Antibody substitutions at the surface of rabbit fetuin-A

The target was a cystatin-type domain of rabbit alpha-2-HS-glycoprotein, the plasma protein also called fetuin-A. Its binding site comprised one face of a long helix, a neighbouring pair of strands joined by a loop, and a short, partly helical stretch.

Target sequence: KLCPDCPLLTPLNDTRVAQAAEAALTAFNEKNNGAYLQLVEIARAQLVPLPASTYVEFTVAATDCVAKEVTDPAKCNLLADKQYGFCKATVAEKVAREEVEVTCTIFPAQPV

Starting antibody Fv: VH: QITLKESGPTLVKPTQTLTLTCTFSGFPHVFGFGYDSWIRQPPGKALEWLASIKITGKEVYNPSLKSRLTVTKDTSKNQVVLTMTNMDPVDTATYYCAREQYYGFGYWGQGTLVTVSS VL: DIQMTQSPSSLSTSVGDRVTITCRASQDISKYLAWYQQKPGKAPKLLIYDAKYLKSGVASRFSGSGSGTDFTFTISSLQPEDVATYFCQQDYDLPLTFGQGTKLEIK

Modelled complex:
Amino acid sequence: KLCPDCPLLTPLNDTRVAQAAEAALTAFNEKNNGAYLQLVEIARAQLVPLPASTYVEFTVAATDCVAKEVTDPAKCNLLADKQYGFCKATVAEKVAREEVEVTCTIFPAQPV
Amino acid sequence: QITLKESGPTLVKPTQTLTLTCTFSGFPHVFGFGYDSWIRQPPGKALEWLASIKITGKEVYNPSLKSRLTVTKDTSKNQVVLTMTNMDPVDTATYYCAREQYYGFGYWGQGTLVTVSS
Amino acid sequence: DIQMTQSPSSLSTSVGDRVTITCRASQDISKYLAWYQQKPGKAPKLLIYDAKYLKSGVASRFSGSGSGTDFTFTISSLQPEDVATYFCQQDYDLPLTFGQGTKLEIK
Repeated sequence: KLCPDCPLLTPLNDTRVAQAAEAALTAFNEKNNGAYLQLVEIARAQLVPLPASTYVEFTVAATDCVAKEVTDPAKCNLLADKQYGFCKATVAEKVAREEVEVTCTIFPAQPV
Repeated sequence: QITLKESGPTLVKPTQTLTLTCTFSGFPHVFGFGYDSWIRQPPGKALEWLASIKITGKEVYNPSLKSRLTVTKDTSKNQVVLTMTNMDPVDTATYYCAREQYYGFGYWGQGTLVTVSS
Repeated sequence: DIQMTQSPSSLSTSVGDRVTITCRASQDISKYLAWYQQKPGKAPKLLIYDAKYLKSGVASRFSGSGSGTDFTFTISSLQPEDVATYFCQQDYDLPLTFGQGTKLEIK
């Protein structure tokens, strides 16, 4: 069993977990008034079979793009001072689409 | 640059099988949100959803056309393929592939007109 | 299947005018409605999701409202580049279904 106070866990390599993290981050970026965030690492995941849902925890890094203005995410670069955040999300299946609940906390930039 | 591009024949004869391929380029992440879909639009008419597929392999089909449709996804090639059997002149339409972007189809290909004629 | 009925089927108005288009679902679809713009020979472009939220990168003159069965799409001040056909689409239930469209023209 991992350290109960450790902030990071080894991510799952399951495709459903990866998709859930990307879906959650997409949802956050779409509503985010701040910087466009990129996925760094999936820290923890839990698959729930009924009703089908996936819980994920993942780390993100801020880019030099404004999230609501992004049209080409590939042109967004990480900030030089490396500003990280931590997100928690649940992705639940509905009949015609998936519903996402996501929250992210962005930490102050770390001195070099 | 993010792009989706449909490829395949533009003319097929009645009863033939149509195979269309959608190629995804320029996405910064391998996985899209939710489903990748095929949607068609007959000239002057409403869009009609045909089929969707997730990277997890889940496929959903329009029930009115389910017996004629197969959708597959190859993540290593960034491609989604639609096969539609027993084509008929009423199937003449522009065929689009599209990728969900948070509660809607935010990414579309340019479309390819497929004409079904003797 | 959920039928999506738009009105009007076409609309001609002047630059600067407020434009209102309605979409009615044949059953309660909650907030699960999107609006698209389609110009001739082009693919649809997503403008509004979940009935009222503006897609990133979309001009703020576009808006949406409604829930349940009755939905409204509004352009607050029509611009020349807004000449297009507009569609609603529900994602409450399968099959996904689209409205027939409203063709918007400038006088």

Numbering runs sequentially along each chain, not by an antibody scheme. Antibody residues are labelled heavy or light, and unlabelled residues belong to the target. All structures and outcomes here were computed, by assessing predicted interfaces, and none was measured. Each round altered the best design so far, called the parent.

1. Heavy F31→D and heavy K54→G replaced a CDR-H1 ring lying against A18 and E22 and a CDR-H2 lysine salt-bridged to E93 and E98. The pair was predicted to weaken binding greatly, and no reliable pose emerged. Adding an acid near E22 and removing the salt bridges could each have contributed.

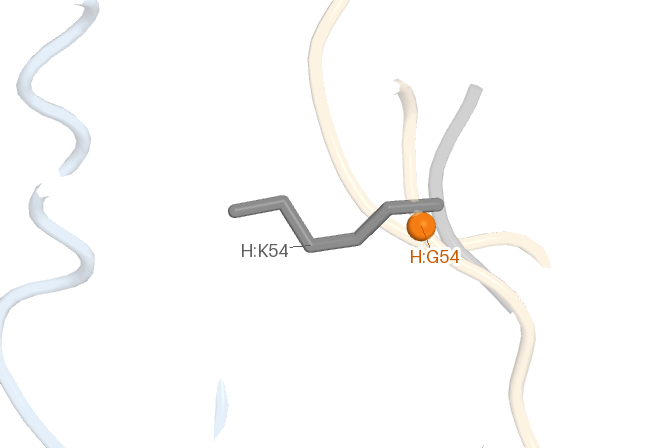
Heavy K54→G, with the old binder overlaid on the new pose, the old side chain gray and the new residue orange; target residues, elsewhere blue, are too distant to be drawn. Only one of the repeated predictions is pictured each time, with dashes for its possible hydrogen bonds; the discussion ignores those that don't recur across predictions.

2. Heavy T56→L changed a CDR-H2 residue touching R16, while light D93→V changed a CDR-L3 residue that grazed V95 and A96. By the model, this variant was far less likely to bind. It could not be placed with confidence, so no contacts explained the loss or singled out either substitution.

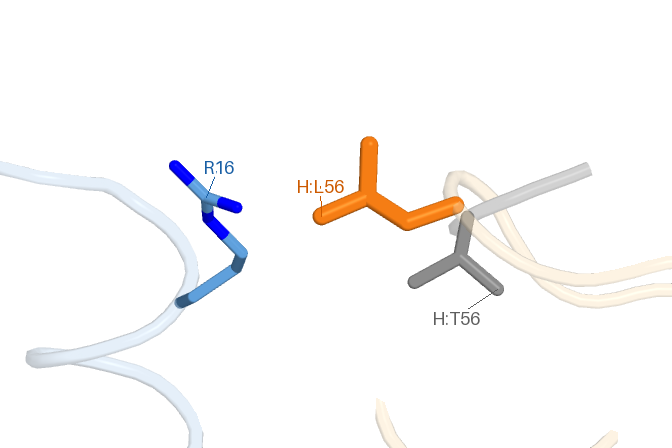
Heavy T56→L near R16, with the old binder overlaid on the new pose.

3. Heavy T56→Y, beside R16, came with heavy Y102→V in CDR-H3, where tyrosine had touched A27 and E30 and hydrogen-bonded to K31. Together they were predicted to improve binding, and both entered the parent. Heavy Y56 spread across T15, R16 and Q19, while heavy V102 settled against A23 and V100, its backbone hydrogen-bonding to R97. Broader helix coverage, a more compact CDR-H3 side chain, or both may have helped.

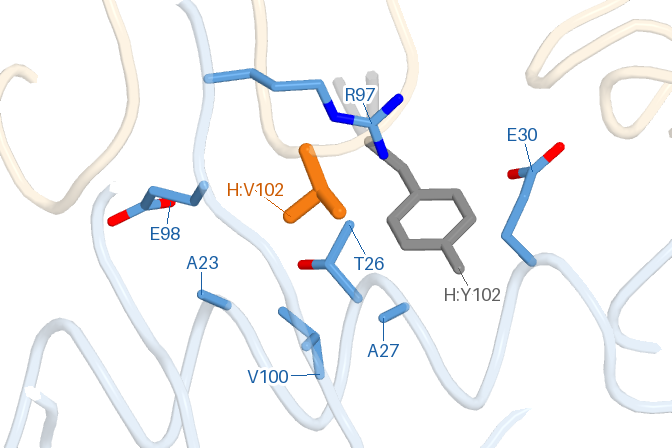
Heavy Y102→V among target residues including A23, A27, R97 and V100.

4. Light Y32→R replaced a CDR-L1 tyrosine that rested on R97 and E99 and hydrogen-bonded to the latter. Predicted binding weakened sharply. The arginine formed a salt bridge with E99 but pressed its positive charge against R97, and heavy F33 lost E22 and A23. Repulsion and lost packing probably outweighed the new ion pair.

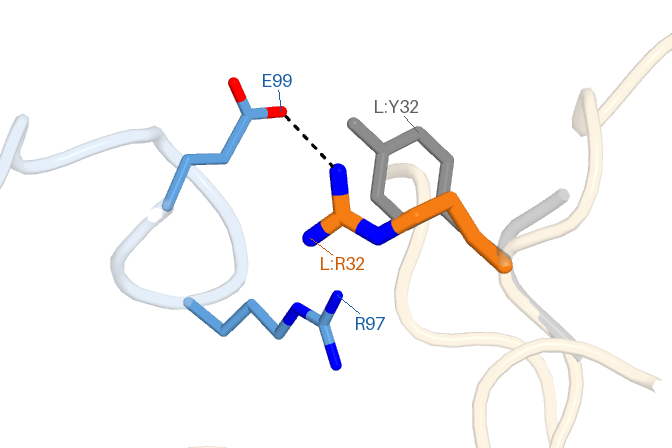
Light Y32→R beside R97 and E99.

5. Heavy Y56→S removed the ring covering T15, R16 and Q19. This was predicted to impair binding. Serine only brushed E93, suggesting that the tyrosine's reach and broad surface were useful in their own right.

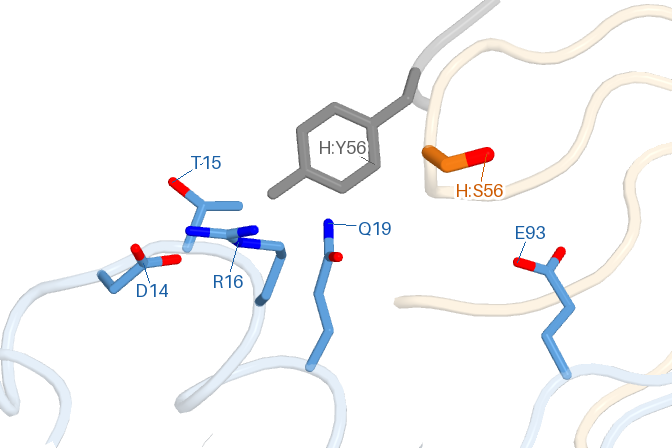
Heavy Y56→S with D14, T15, R16, Q19 and E93.

6. Light D50→W exchanged the CDR-L2 aspartate salt-bridged to R97 for a large aromatic group. The model made binding much less likely and gave no dependable pose. Tryptophan could not supply the countercharge, and its bulk may also have crowded R97.

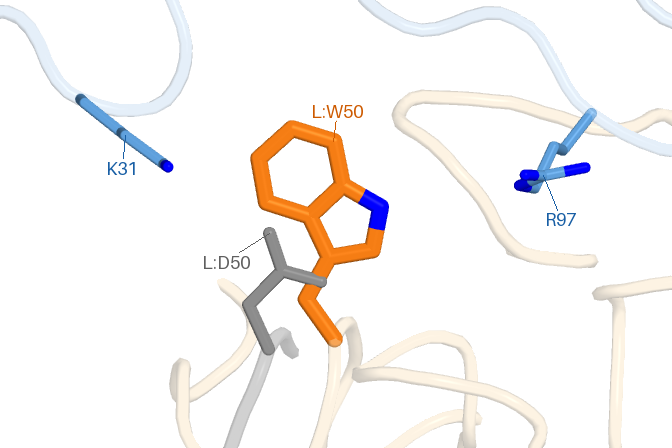
Light D50→W with the target's K31 and R97.

7. Heavy V102→F enlarged the residue that contacted A23 and V100 and bonded through its backbone to R97. A large weakening of binding was predicted, with no trustworthy placement of the antibody. Like the removal of tyrosine in round 3, this was consistent with a space better suited to a small side chain than to a ring.

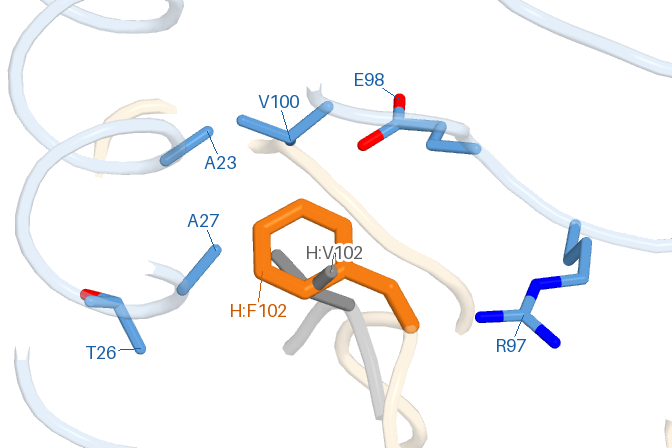
Heavy V102→F among target residues including A23, T26, R97 and V100.

8. Heavy Y35→R replaced a CDR-H1 ring leaning on R97. It was predicted to strengthen binding and was carried forward. The arginine hydrogen-bonded to the backbone of A96, while heavy V102 traded contact with V100 for T26. A long, flexible hydrogen-bond donor probably suited this loop, whose flanking strands are rich in glutamate.

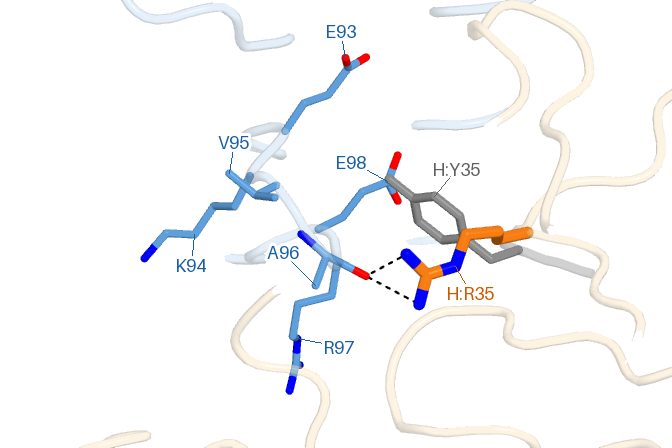
Heavy Y35→R beside the target segment from E93 to E98.

9. Heavy E100→V and heavy Y103→I both altered CDR-H3, where the glutamate had skimmed A96 and R97 and the tyrosine had covered A27, E30 and K31. The variant was less likely to bind, by the model. Heavy V100 found no lasting contact, heavy I103 kept only E30, and heavy F33 left Q19, E22 and A23. Reduced helix coverage was a plausible cause, though the two substitutions were not separated.

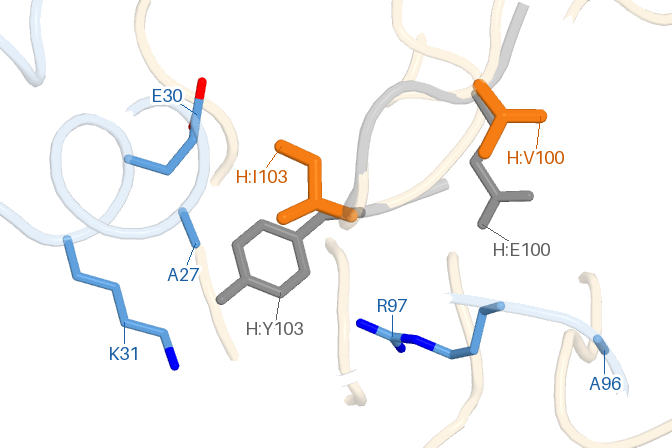
Heavy Y103→I and heavy E100→V with A27, E30, K31, A96 and R97.

10. Heavy R35→F replaced the arginine bonded to the backbone of A96. Binding was predicted to weaken. Phenylalanine still touched A96 but could not donate that hydrogen bond, and heavy K54 lost its salt bridge to E98. Both rings tried here fared worse than arginine, suggesting that packing alone was a poor substitute for its polar reach.

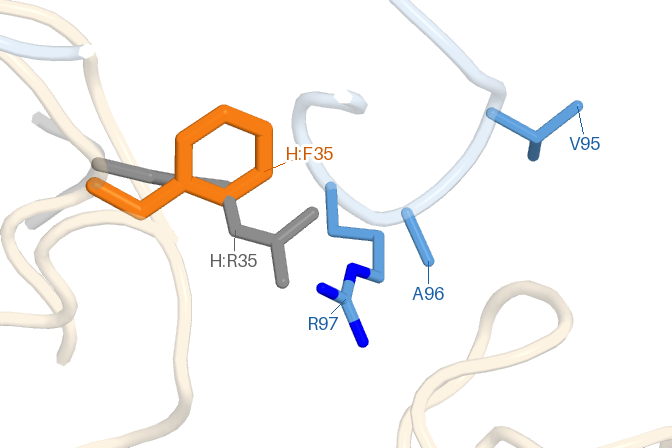
Heavy R35→F beside V95, A96 and R97.

11. Heavy F31→R changed a residue that by now had no stable target contact, and light D50→E lengthened the acid paired with R97. Predicted binding was essentially unchanged, so the parent stayed. Heavy R31 found no steady partner. Light E50 bridged both R97 and the target's K31 but approached the like-charged E99, so attraction and repulsion may have cancelled.

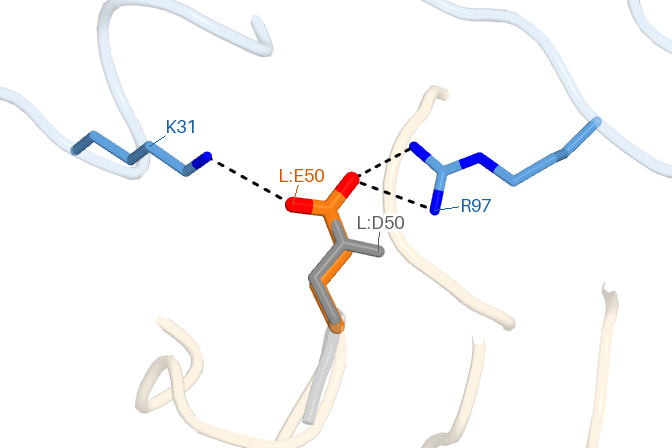
Light D50→E with the target's K31 and R97.

12. Heavy Y103→P removed the ring lying across A27, E30 and K31. The substitution was predicted to impair binding. The antibody shifted, proline touched only R97, and heavy F33 lost Q19, E22 and A23. Proline's smaller surface and constrained backbone probably both changed how CDR-H3 sat.

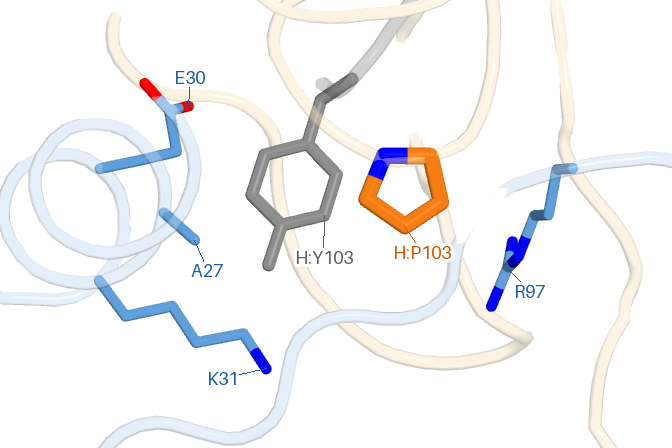
Heavy Y103→P with A27, E30, K31 and R97.

13. Heavy F31→A trimmed the ring that lacked a steady target partner. By the model, binding became more likely, and this variant became the parent. Alanine only grazed Q19, but nearby heavy P28 gained contact with P73 and A74. Shedding bulk may have let CDR-H1 settle, although the same gains appeared without net benefit in round 11, so contacts did not fully explain the result.

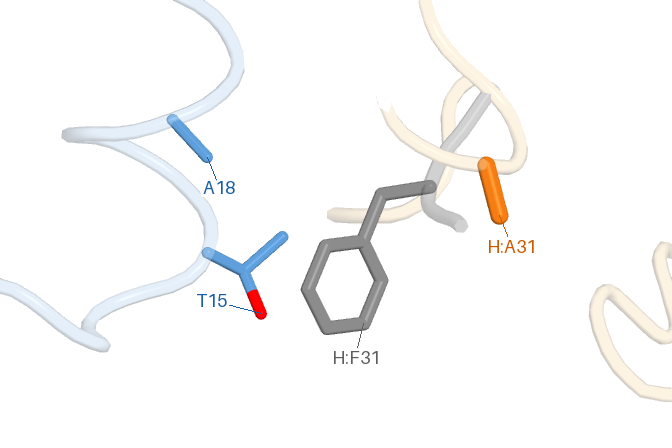
Heavy F31→A near T15 and A18.

14. Heavy Y56→D replaced a tyrosine that now lay against R16, Q19 and E93 and hydrogen-bonded to E93. Weaker binding was predicted. Aspartate scarcely reached Q19, and heavy V30 lost A18 and E22. As with serine, the side chain was probably too short, and its charge may have been unwelcome near E93.

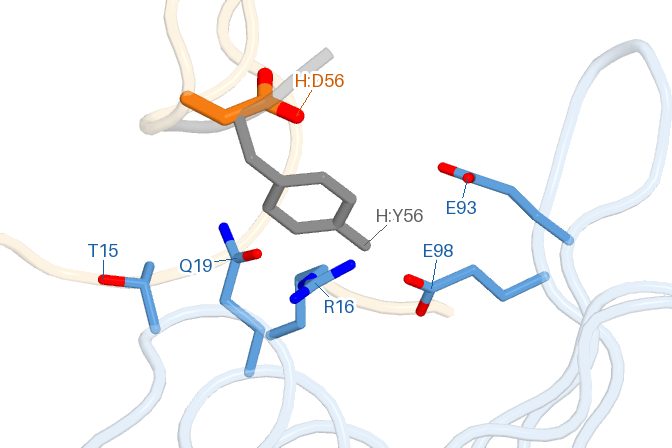
Heavy Y56→D with T15, R16, Q19, E93 and E98.

15. Heavy F33→W enlarged the CDR-H1 ring seated on Q19, E22 and A23. This was predicted to impair binding. Tryptophan kept those contacts and added T26, but heavy V102 lost T26 and heavy V30 lost A18. The larger ring seemed to gain ground at its neighbours' expense.

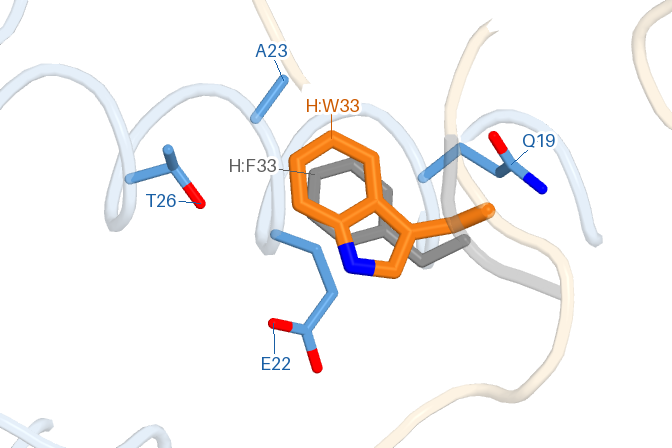
Heavy F33→W against Q19, E22, A23 and T26.

16. Heavy F33→W and heavy Y56→D were combined, changing the ring on Q19, E22 and A23 and the ring on R16, Q19 and E93. The model rated this design less likely to bind than the parent. Tryptophan touched E22, A23 and T26, while aspartate made only glancing contact with Q19. A new salt bridge from heavy R35 to E93 apparently did not repay the lost packing.

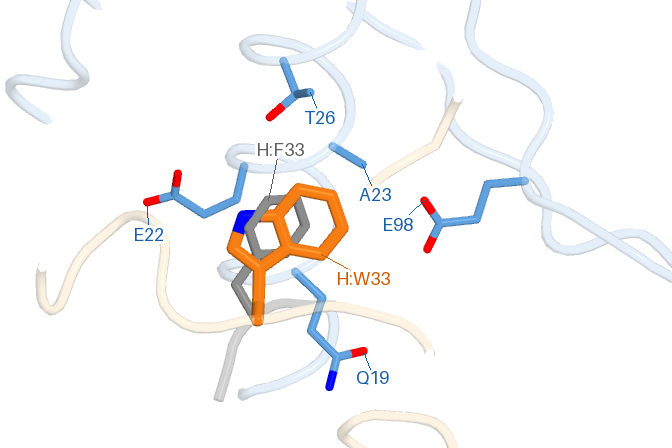
Heavy F33→W with Q19, E22, A23, T26 and E98.

17. Heavy Y103→P was tried in the current parent, where the tyrosine touched A27, E30 and R97. It was predicted to weaken binding severely. The pose moved again, proline retained only R97, and heavy V30 came away from A18 and E22. The tyrosine likely helped orient the whole interface, though the contacts did not show why the penalty exceeded that of round 12.

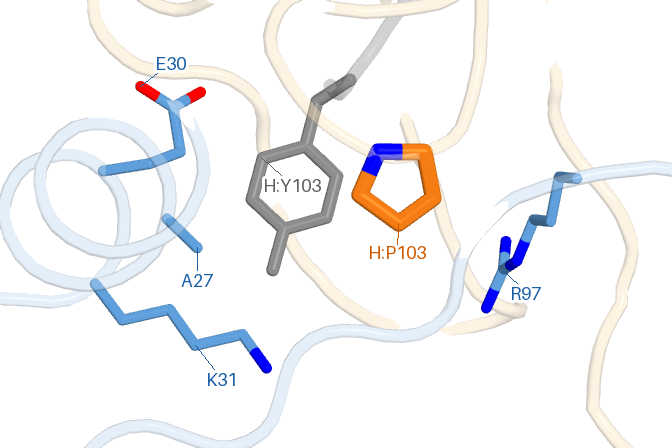
Heavy Y103→P beside A27, E30, K31 and R97.

The best design overall came from round 13 and carried heavy F31→A, heavy Y35→R, heavy T56→Y and heavy Y102→V. By the model, it was far more likely to bind than the starting antibody, and its interface was predicted with confidence.

Final antibody Fv: VH: QITLKESGPTLVKPTQTLTLTCTFSGFPHVAGFGRDSWIRQPPGKALEWLASIKIYGKEVYNPSLKSRLTVTKDTSKNQVVLTMTNMDPVDTATYYCAREQVYGFGYWGQGTLVTVSS VL: DIQMTQSPSSLSTSVGDRVTITCRASQDISKYLAWYQQKPGKAPKLLIYDAKYLKSGVASRFSGSGSGTDFTFTISSLQPEDVATYFCQQDYDLPLTFGQGTKLEIK

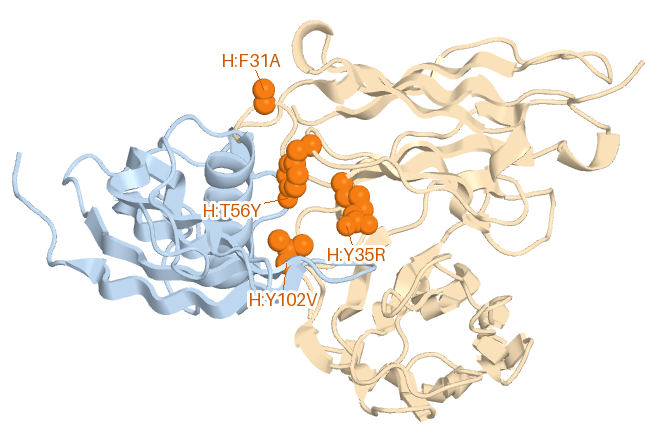
The whole final complex, with the target pale blue, the antibody pale orange and side chains that differ from the start shown as orange spheres.

Along the target's long helix, the predictions favored well-sized rings: phenylalanine at heavy 33 on Q19, E22 and A23, tyrosine at heavy 56 spanning R16, Q19 and E93, and tyrosine at heavy 103 reaching A27, E30 and R97. Smaller residues were preferred beside them, with valine at heavy 102 and alanine at heavy 31.

Around the strands and loop, they favored complementary charge and hydrogen bonding. Light D50 and light D91 paired with R97, light Y32 covered R97 and E99, light K31 paired with E99, and heavy K54 bridged E93 and E98, though not all were tested individually. Arginine was preferred at heavy 35, even though its bond to A96 was not among the final contacts. The changes to avoid, by the model, were a positive charge at light 32, a bulky neutral group at light 50, short side chains at heavy 56, proline at heavy 103, and extra bulk at heavy 33 or heavy 102.